Scientist: A tryptophan sits on a helix near the target's C-terminus, among the residues our antibody Fv faces. The target is a response regulator transcription factor from Eggerthellaceae, possibly just one domain.

Target sequence: MSAWKNLSLRRAEPPTQGGQSLETFIDQNLVAYGAARQLSKREAEVLRLVLLGKDNQNIATAMHLAPSTVKVHMHHILQKAERSNRKELIQDFWEFS

Starting Fv: VH: QVQLVQSGAEVKKPGSSVKVSCKASGGFIKYLTVSWVRQAPGQGLEWMGWIRPLFESINYAQKFQGRVIITADESSNTAYMELNSLKSEDTAVYYCAKLKLYFGKRRSRRDIPVMEIWGQGTMVTVSS VL: DIVLTQTPLSLPVSLGDQASISCRSSQSLVDSDGNNFLHWYLQKPGQSPKLLIYKASDRFSGVPDRFSGSGSGTDFTLKISRVEAEDLGVYFCSQSLDWSPFTFGAGTKLELK

Predicted complex (target, then binder):
Amino acid sequence: MSAWKNLSLRRAEPPTQGGQSLETFIDQNLVAYGAARQLSKREAEVLRLVLLGKDNQNIATAMHLAPSTVKVHMHHILQKAERSNRKELIQDFWEFS
Amino acid sequence: QVQLVQSGAEVKKPGSSVKVSCKASGGFIKYLTVSWVRQAPGQGLEWMGWIRPLFESINYAQKFQGRVIITADESSNTAYMELNSLKSEDTAVYYCAKLKLYFGKRRSRRDIPVMEIWGQGTMVTVSS
Amino acid sequence: DIVLTQTPLSLPVSLGDQASISCRSSQSLVDSDGNNFLHWYLQKPGQSPKLLIYKASDRFSGVPDRFSGSGSGTDFTLKISRVEAEDLGVYFCSQSLDWSPFTFGAGTKLELK
């Protein structure tokens, strides 16, 4: 049972902390993370959008890819990060960073 | 680097409640696992529970089940621990701590949680 | 709950001495892959605990190499090869095997003779 309180995720502004945006934290660490997990350039861009909260359809649209291609990238990212799902992948990034 | 800053000391009467805050900086509370541990004067450490906001997951130590409420608020980047029905035995320093998840050896991929970064502590005194 | 028993509870030393602290667990803390879920903390007077050793033997960042951890399963040891003044305080072992509950040893106070 979740006791999570007052989290609004609908169309929210990117969160900030200590004067840095979520996007800034991601960009500061994404290159190193991608290198450590041996991600391709496309895989790193897919991951960036995942970390920004985009779903596969939004990612497909943003990158001008078919949704099936985004799914293949996600599968490869998960394999390379040795994680089973999207939330675990997100956690892996933040533990690395 | 993540840092955790806790609310100030509190003096409470038996039967009341306390809510201790733990504000994160250098990271985002949504992506942290925050654990709560207390230490009575001159005594050892006692785990109370943790929250994993990303996973919408909370776990309480059996001893505190029903009296403790652990929450997190993304907008303030703050975790909270509320302890109800206070007794004199609840007089302690209350710590929040961020877990670090270390990789285990290869094939299991089992994460090893470790309380890596600790807040400064909040003294809660319960006296009549 | 997994009980961690530390010995000794008080360890008086002179600066420069070697110190050795034992932690025994009521259950094995090693998983099938050989991972040990046993960690060591130092709490200096008036401070919060600080991580010292994780996974039985890995030093946390910034921890001097005079600190070493060893052991596996149920018996673990923390050694300090040459005690310095900043090493004084209370040492706790802790386990995280099943994510709940986390438990701690009662502590070993390292203090000057």

Colleague: That is Trp94. Target residues go unprefixed, while H: and L: mark the binder's heavy and light chains, each numbered sequentially. All structures and binding effects here are computed, not measured.

Scientist: H:Asp111 in CDR-H3 forms a salt bridge with Arg83. How does H:D111W compare with the start?

Colleague: It is predicted to bind better and becomes the best design so far. The pose shifts, and the indole lies against Arg83, Gln91, Asp92 and Glu95, hydrogen-bonding to Glu88. Covering these polar side chains probably outweighs the salt bridge.

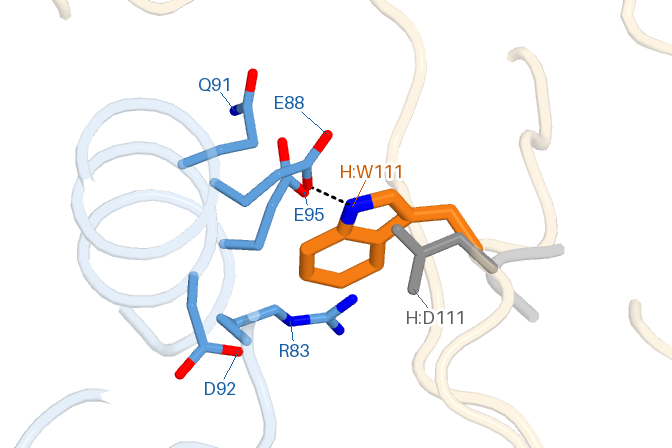
H:D111W with Arg83, Glu88, Gln91, Asp92 and Glu95; old side chain gray, new orange, target residues blue. Throughout, dashed lines are the polar contacts of just the one model drawn; the discussion ignores those that don't recur across predictions.

Scientist: In CDR-H1, H:Phe28 touches Thr16, Gln17, Leu22, Phe25 and Trp94, and H:Tyr31 touches Ile90, Gln91 and Trp94. Does H:F28W with H:Y31F impair binding?

Colleague: No, predicted binding improves, and both carry forward. H:Trp28 adds Ser21 and a hydrogen bond to Pro15's backbone, while H:Phe31 reaches Leu22. Both plausibly suit this hydrophobic patch, but their contributions can't be separated.

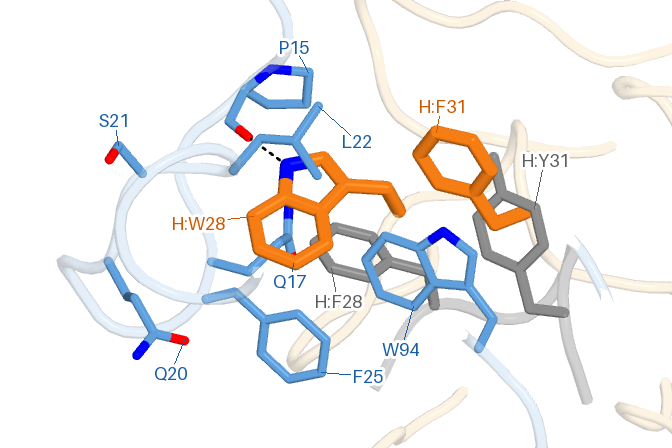
H:F28W and H:Y31F with Pro15, Leu22, Phe25 and Trp94.

Scientist: H:Phe31 rests on Leu22, Ile90 and Trp94, and H:Phe55 in CDR-H2 on Lys87, Glu88 and Gln91. Which way does binding move with H:F31L plus H:F55L?

Colleague: Sharply down in the prediction. No reliable pose emerges, so the loss of aromatic surface is only a suspected cause.

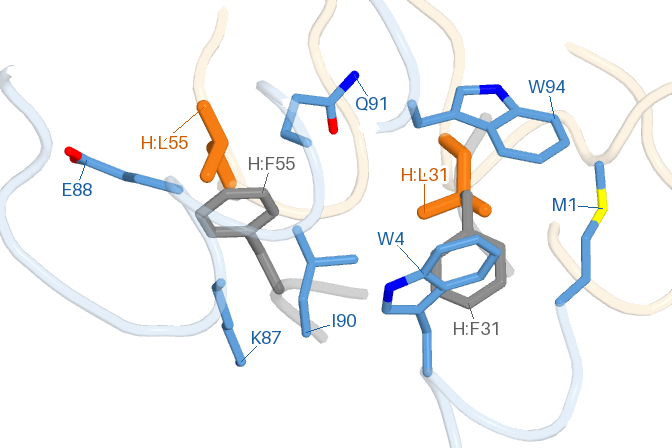
H:F31L and H:F55L with Lys87, Glu88, Ile90, Gln91 and Trp94.

Scientist: H:Leu101 in CDR-H3 contacts Gln91 and Glu95, and its backbone hydrogen-bonds to Glu95. What is the net effect of H:L101F?

Colleague: A large predicted loss. The ring touches Glu95 but loses Gln91 and the hydrogen bond, suggesting it fits poorly in leucine's place.

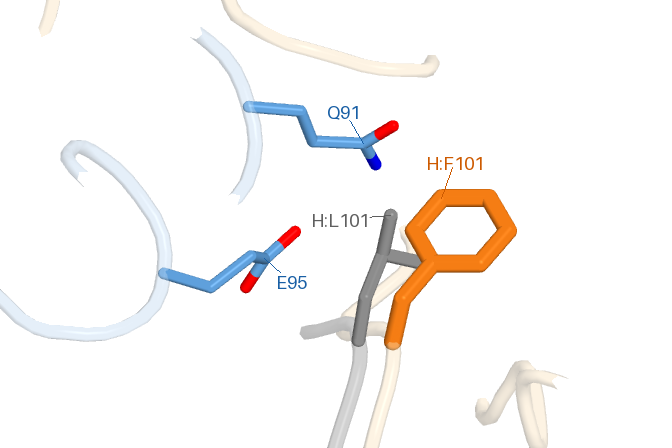
H:L101F with Gln91 and Glu95.

Scientist: H:Leu54 in CDR-H2 touches Lys87 and Ile90, with a backbone hydrogen bond to Lys87. Is H:L54I worth it, paired with H:F31Y on the hydrophobic patch?

Colleague: Probably not; predicted binding falls steeply, with no dependable pose. Tyrosine was accommodated in the start, which casts suspicion on isoleucine's branching without isolating it.

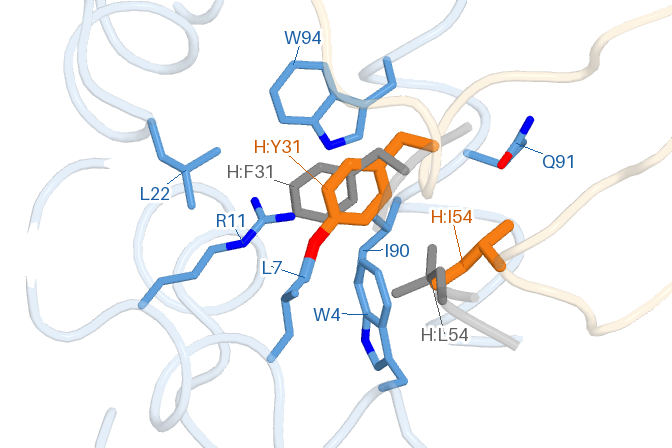
H:F31Y and H:L54I with Leu22, Ile90, Gln91 and Trp94.

Scientist: H:Gly27 in CDR-H1 grazes Gln17, and H:Ile58 in CDR-H2 has no lasting contact. How does H:G27D with H:I58N compare with the best design so far?

Colleague: Comparably in the model, so neither is kept. H:Asp27 hydrogen-bonds to Trp94, and H:Asn58 stays unengaged. Lost hydrogen bonds from H:Arg52 to Gln91 and H:Trp111 to Glu88 may offset the gain.

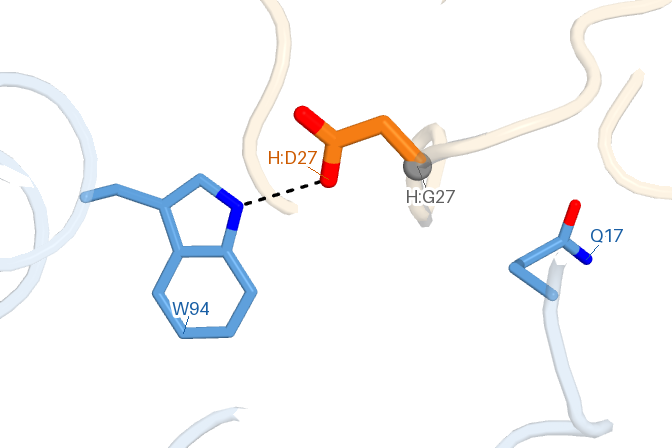
H:G27D with Gln17 and Trp94.

Scientist: Does H:F55L alone, replacing the ring on Lys87, Glu88 and Gln91, impair binding?

Colleague: Yes, severely, by prediction. Leucine touches the same residues, but the hydrogen bonds from H:Arg52 and H:Leu54 disappear. The flat ring probably helps seat the loop, and its removal could account for the earlier double mutant's loss.

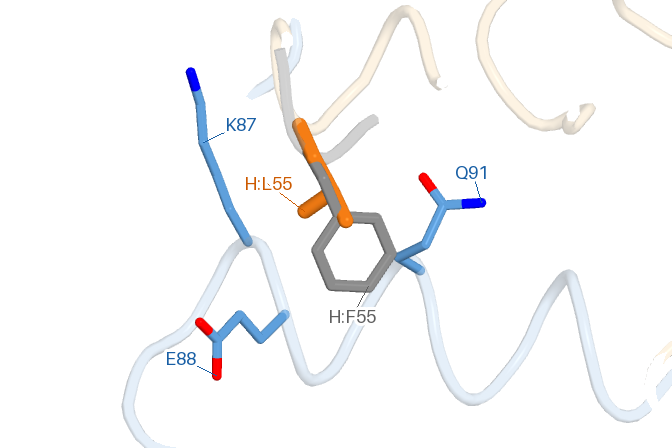
H:F55L with Lys87, Glu88 and Gln91, the old binder overlaid on the new pose.

Scientist: In CDR-H3, H:Phe103 touches Glu95 and Phe96, and H:Trp111 spans Arg83 to Glu95. Which direction for H:F103W plus H:W111N?

Colleague: Far downward, as computed. H:Trp103 moves to Glu82 and Arg83, and H:Asn111 merely hydrogen-bonds to Arg83. Losing the broad packing at H:111 is a likely contributor.

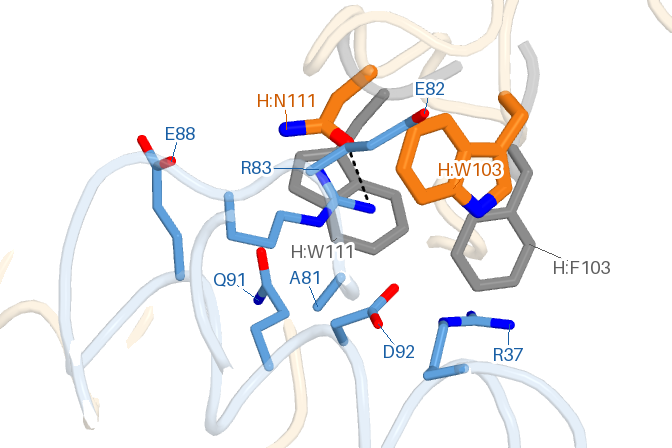
H:F103W and H:W111N with Glu82, Arg83, Glu88, Gln91 and Asp92.

Scientist: H:Ser57 in CDR-H2 makes no stable contact, while H:Leu101 sits on Gln91 and Glu95. What is the net effect of H:S57L with H:L101F?

Colleague: A heavy predicted loss, without a trustworthy pose. H:L101F was costly alone, and H:S57L shows no sign of rescuing it.

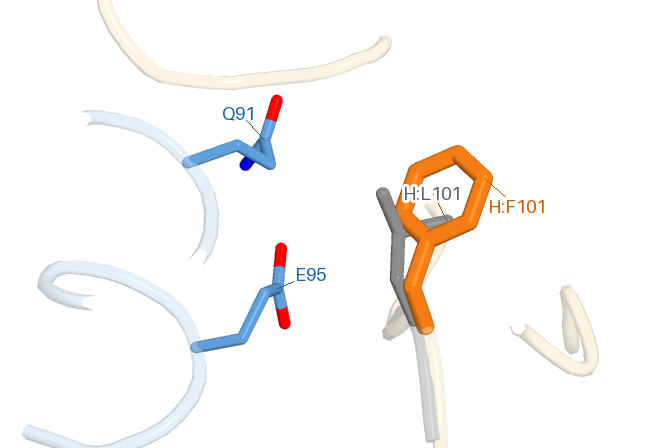
H:L101F with Gln91 and Glu95, the mutant overlaid on the earlier pose.

Scientist: H:Trp28 hydrogen-bonds to Pro15 and H:Trp111 to Glu88, both with extensive packing. Is reverting them, H:W28F plus H:W111D, worth it?

Colleague: Probably not; binding is predicted to fall. The pose shifts and the Arg83 salt bridge returns, but both hydrogen bonds and the packing at H:111 go. That supports the tryptophans as a pair.

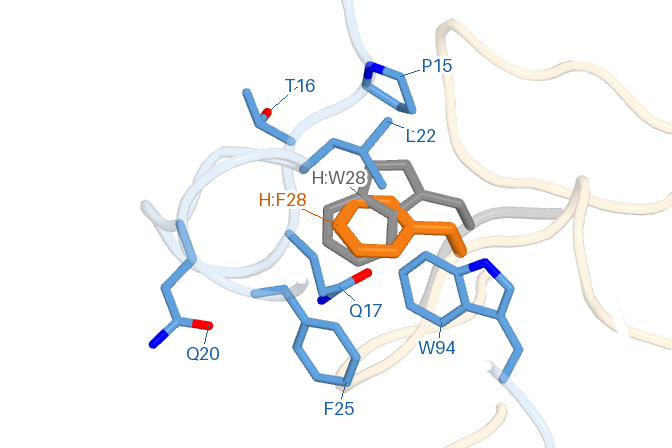
H:W28F with Pro15, Gln17, Leu22, Phe25 and Trp94.

Scientist: H:Arg107 in CDR-H3 forms a salt bridge with Glu82. How does H:R107P compare?

Colleague: It is predicted to bind better and becomes the best design so far. Proline makes no lasting contact, but H:Arg106 takes over Glu82 and H:Arg109 pairs with Asp92. Proline may restrain the loop in a shape that presents those neighbors.

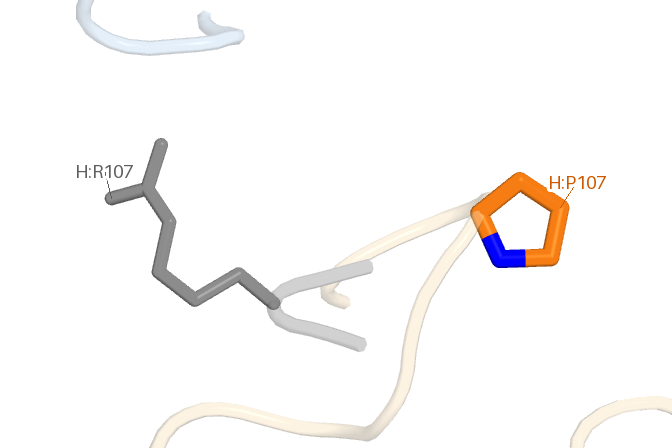
H:R107P, the old binder overlaid on the new pose, with no target residue close enough to draw.

Scientist: Does H:G27V, at the glycine grazing Gln17, impair binding?

Colleague: Yes, predicted binding drops. Valine's backbone hydrogen-bonds to Gln17, but H:Phe31 loses Leu22, and H:Phe103 trades Glu95 and Phe96 for Arg83. These mixed changes offer no clear explanation.

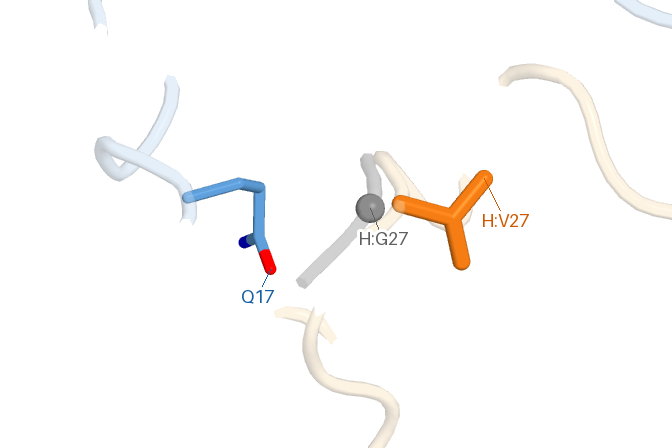
H:G27V with Gln17.

Scientist: Which direction for H:L101G, removing the side chain on Gln91 and Glu95?

Colleague: Steeply downward in the model. The backbone hydrogen bond survives, but the packing goes, as does H:Lys100's salt bridge with Glu95. Leucine apparently steadies its neighbor too.

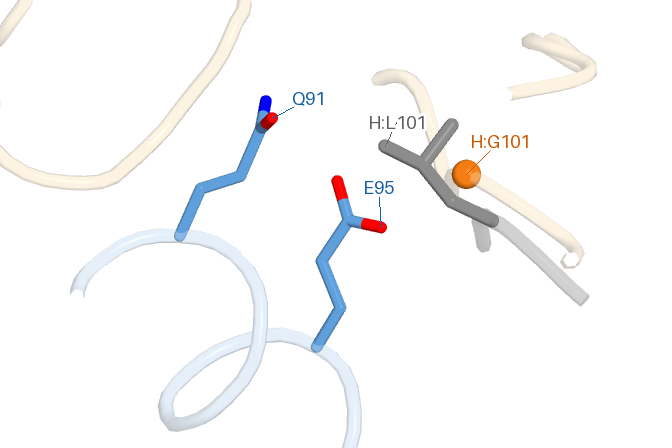
H:L101G with Gln91 and Glu95.

Scientist: H:Arg106 now pairs with Glu82. What is the net effect of H:R106P?

Colleague: A predicted loss. Proline has no stable contact, and H:Arg109 loses its hydrogen bond to Ala81's backbone. This time no new salt bridge compensates, which probably explains the difference.

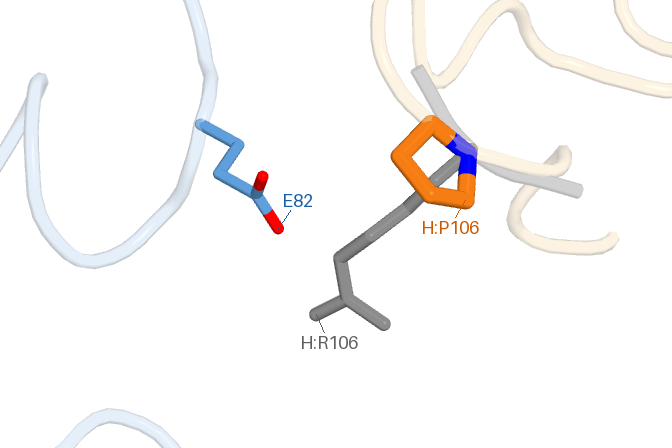
H:R106P with Glu82.

Scientist: H:Gly27 still grazes Gln17, and H:Phe103 touches Glu95 and Phe96. Is H:G27R with H:F103I worth it?

Colleague: Probably, yes. A gain is predicted, making this the best design so far. H:Arg27 lies against Phe25 and Trp94 and hydrogen-bonds to Ser97's backbone, while H:Ile103 only brushes Arg37, Arg83 and Asp92. Arginine's reach is a plausible reason, though neither swap is isolated.

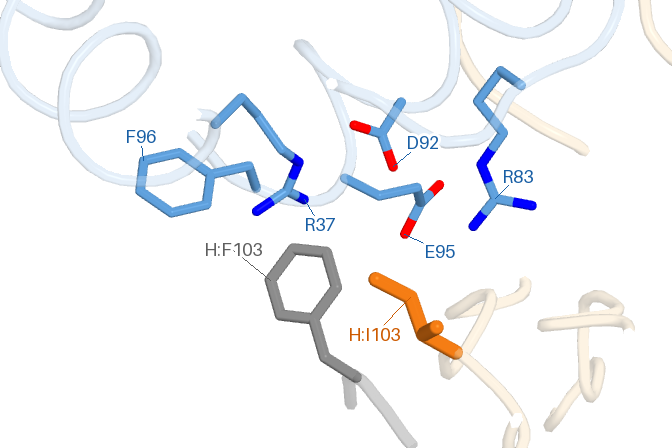
H:F103I with Arg37, Arg83, Asp92, Glu95 and Phe96.

Scientist: How does H:L101I compare, putting leucine's isomer on Gln91 and Glu95?

Colleague: Its predicted binding is far worse. Isoleucine keeps those contacts, but H:Trp111 loses Asp92 and its hydrogen bond to Glu88. Branching next to the backbone may disturb the loop, so leucine's exact shape seems to matter.

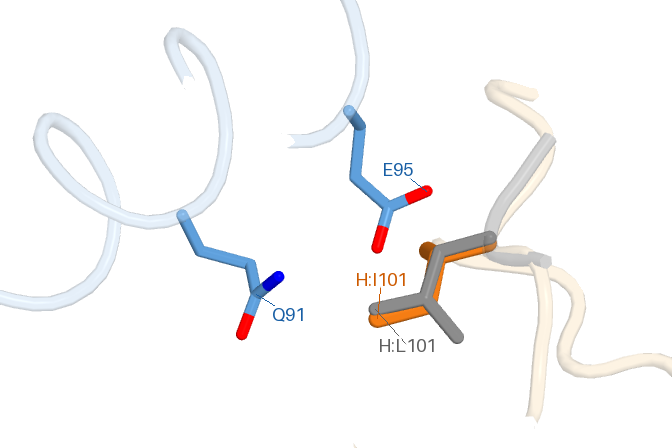
H:L101I with Gln91 and Glu95.

Scientist: H:Ser57 now brushes Trp4, and H:Arg106 pairs with Glu82. Does H:S57F with H:R106K impair binding?

Colleague: Yes, according to the prediction. H:Phe57 finds no steady partner, and H:Lys106 only skims Glu82. Lysine's shorter reach may be responsible, though the swaps come together.

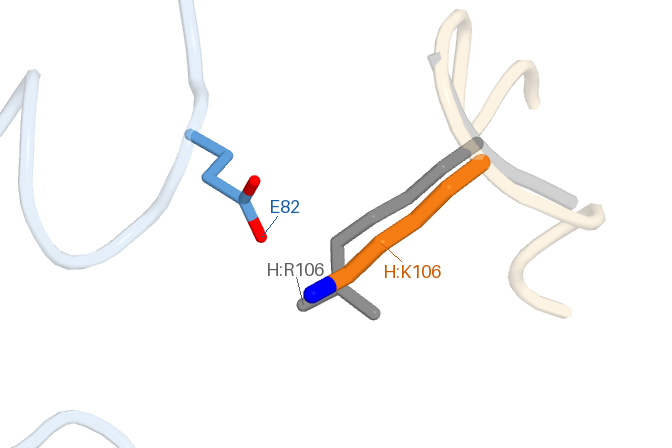
H:R106K with Glu82.

Scientist: In CDR-H2, H:Arg52 lightly touches Trp4 and Gln91, and H:Ser57 brushes Trp4. Which direction for H:R52Y plus H:S57E?

Colleague: Strongly downward, as modelled. H:Tyr52 rests on Gln91 and H:Glu57 forms a salt bridge with Lys87, but H:Arg27 loses Trp94, and H:Phe31 loses Ile90 and its backbone bond to Gln91. The new contacts may come at CDR-H1's expense.

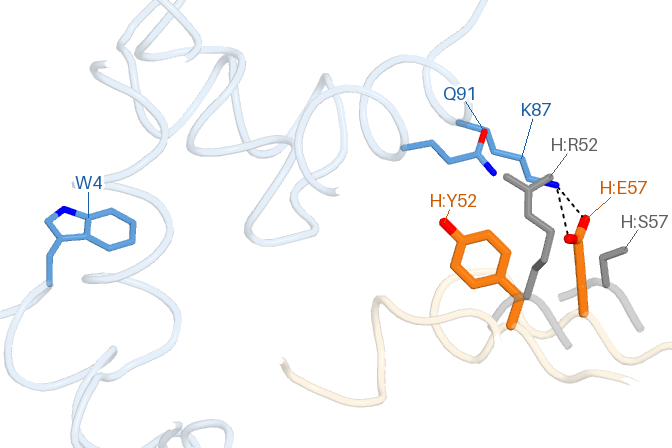
H:R52Y and H:S57E with Trp4, Lys87 and Gln91.

Scientist: Which design is best overall?

Colleague: The one carrying H:G27R, H:F28W, H:Y31F, H:F103I, H:R107P and H:D111W. It is predicted to bind far better than the start, through a confidently modelled heavy-chain interface.

Final Fv: VH: QVQLVQSGAEVKKPGSSVKVSCKASGRWIKFLTVSWVRQAPGQGLEWMGWIRPLFESINYAQKFQGRVIITADESSNTAYMELNSLKSEDTAVYYCAKLKLYIGKRPSRRWIPVMEIWGQGTMVTVSS VL: DIVLTQTPLSLPVSLGDQASISCRSSQSLVDSDGNNFLHWYLQKPGQSPKLLIYKASDRFSGVPDRFSGSGSGTDFTLKISRVEAEDLGVYFCSQSLDWSPFTFGAGTKLELK

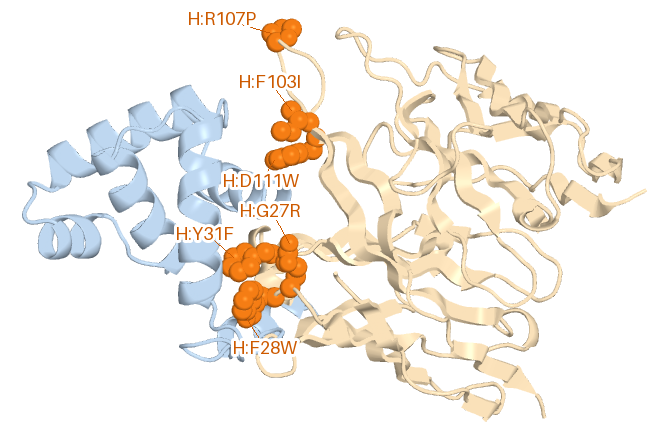
The final complex, target pale blue and binder pale orange, with side chains changed from the start as orange spheres.

Scientist: So what does this target want from a binder?

Colleague: The predictions favor aromatics on the patch formed by Leu22, Phe25, Ile90 and Trp94: H:Trp28 and H:Phe31, with H:Arg27 alongside. Along the helix from Lys87 to Glu95, they favor broad, well-fitted packing even against polar residues, from H:Leu54, H:Phe55, H:Leu101 and H:Trp111. Acidic residues are met by positive charges, H:Lys100 at Glu95 and H:Arg106 and H:Arg109 at Glu82, with proline favored at H:107.

They argue against shrinking H:Phe55 or H:Trp111, replacing H:Arg106, putting valine at H:27, or exchanging H:Leu101 for a larger, smaller or differently branched residue. A new salt bridge or hydrogen bond is no assurance of a predicted gain when established packing is lost.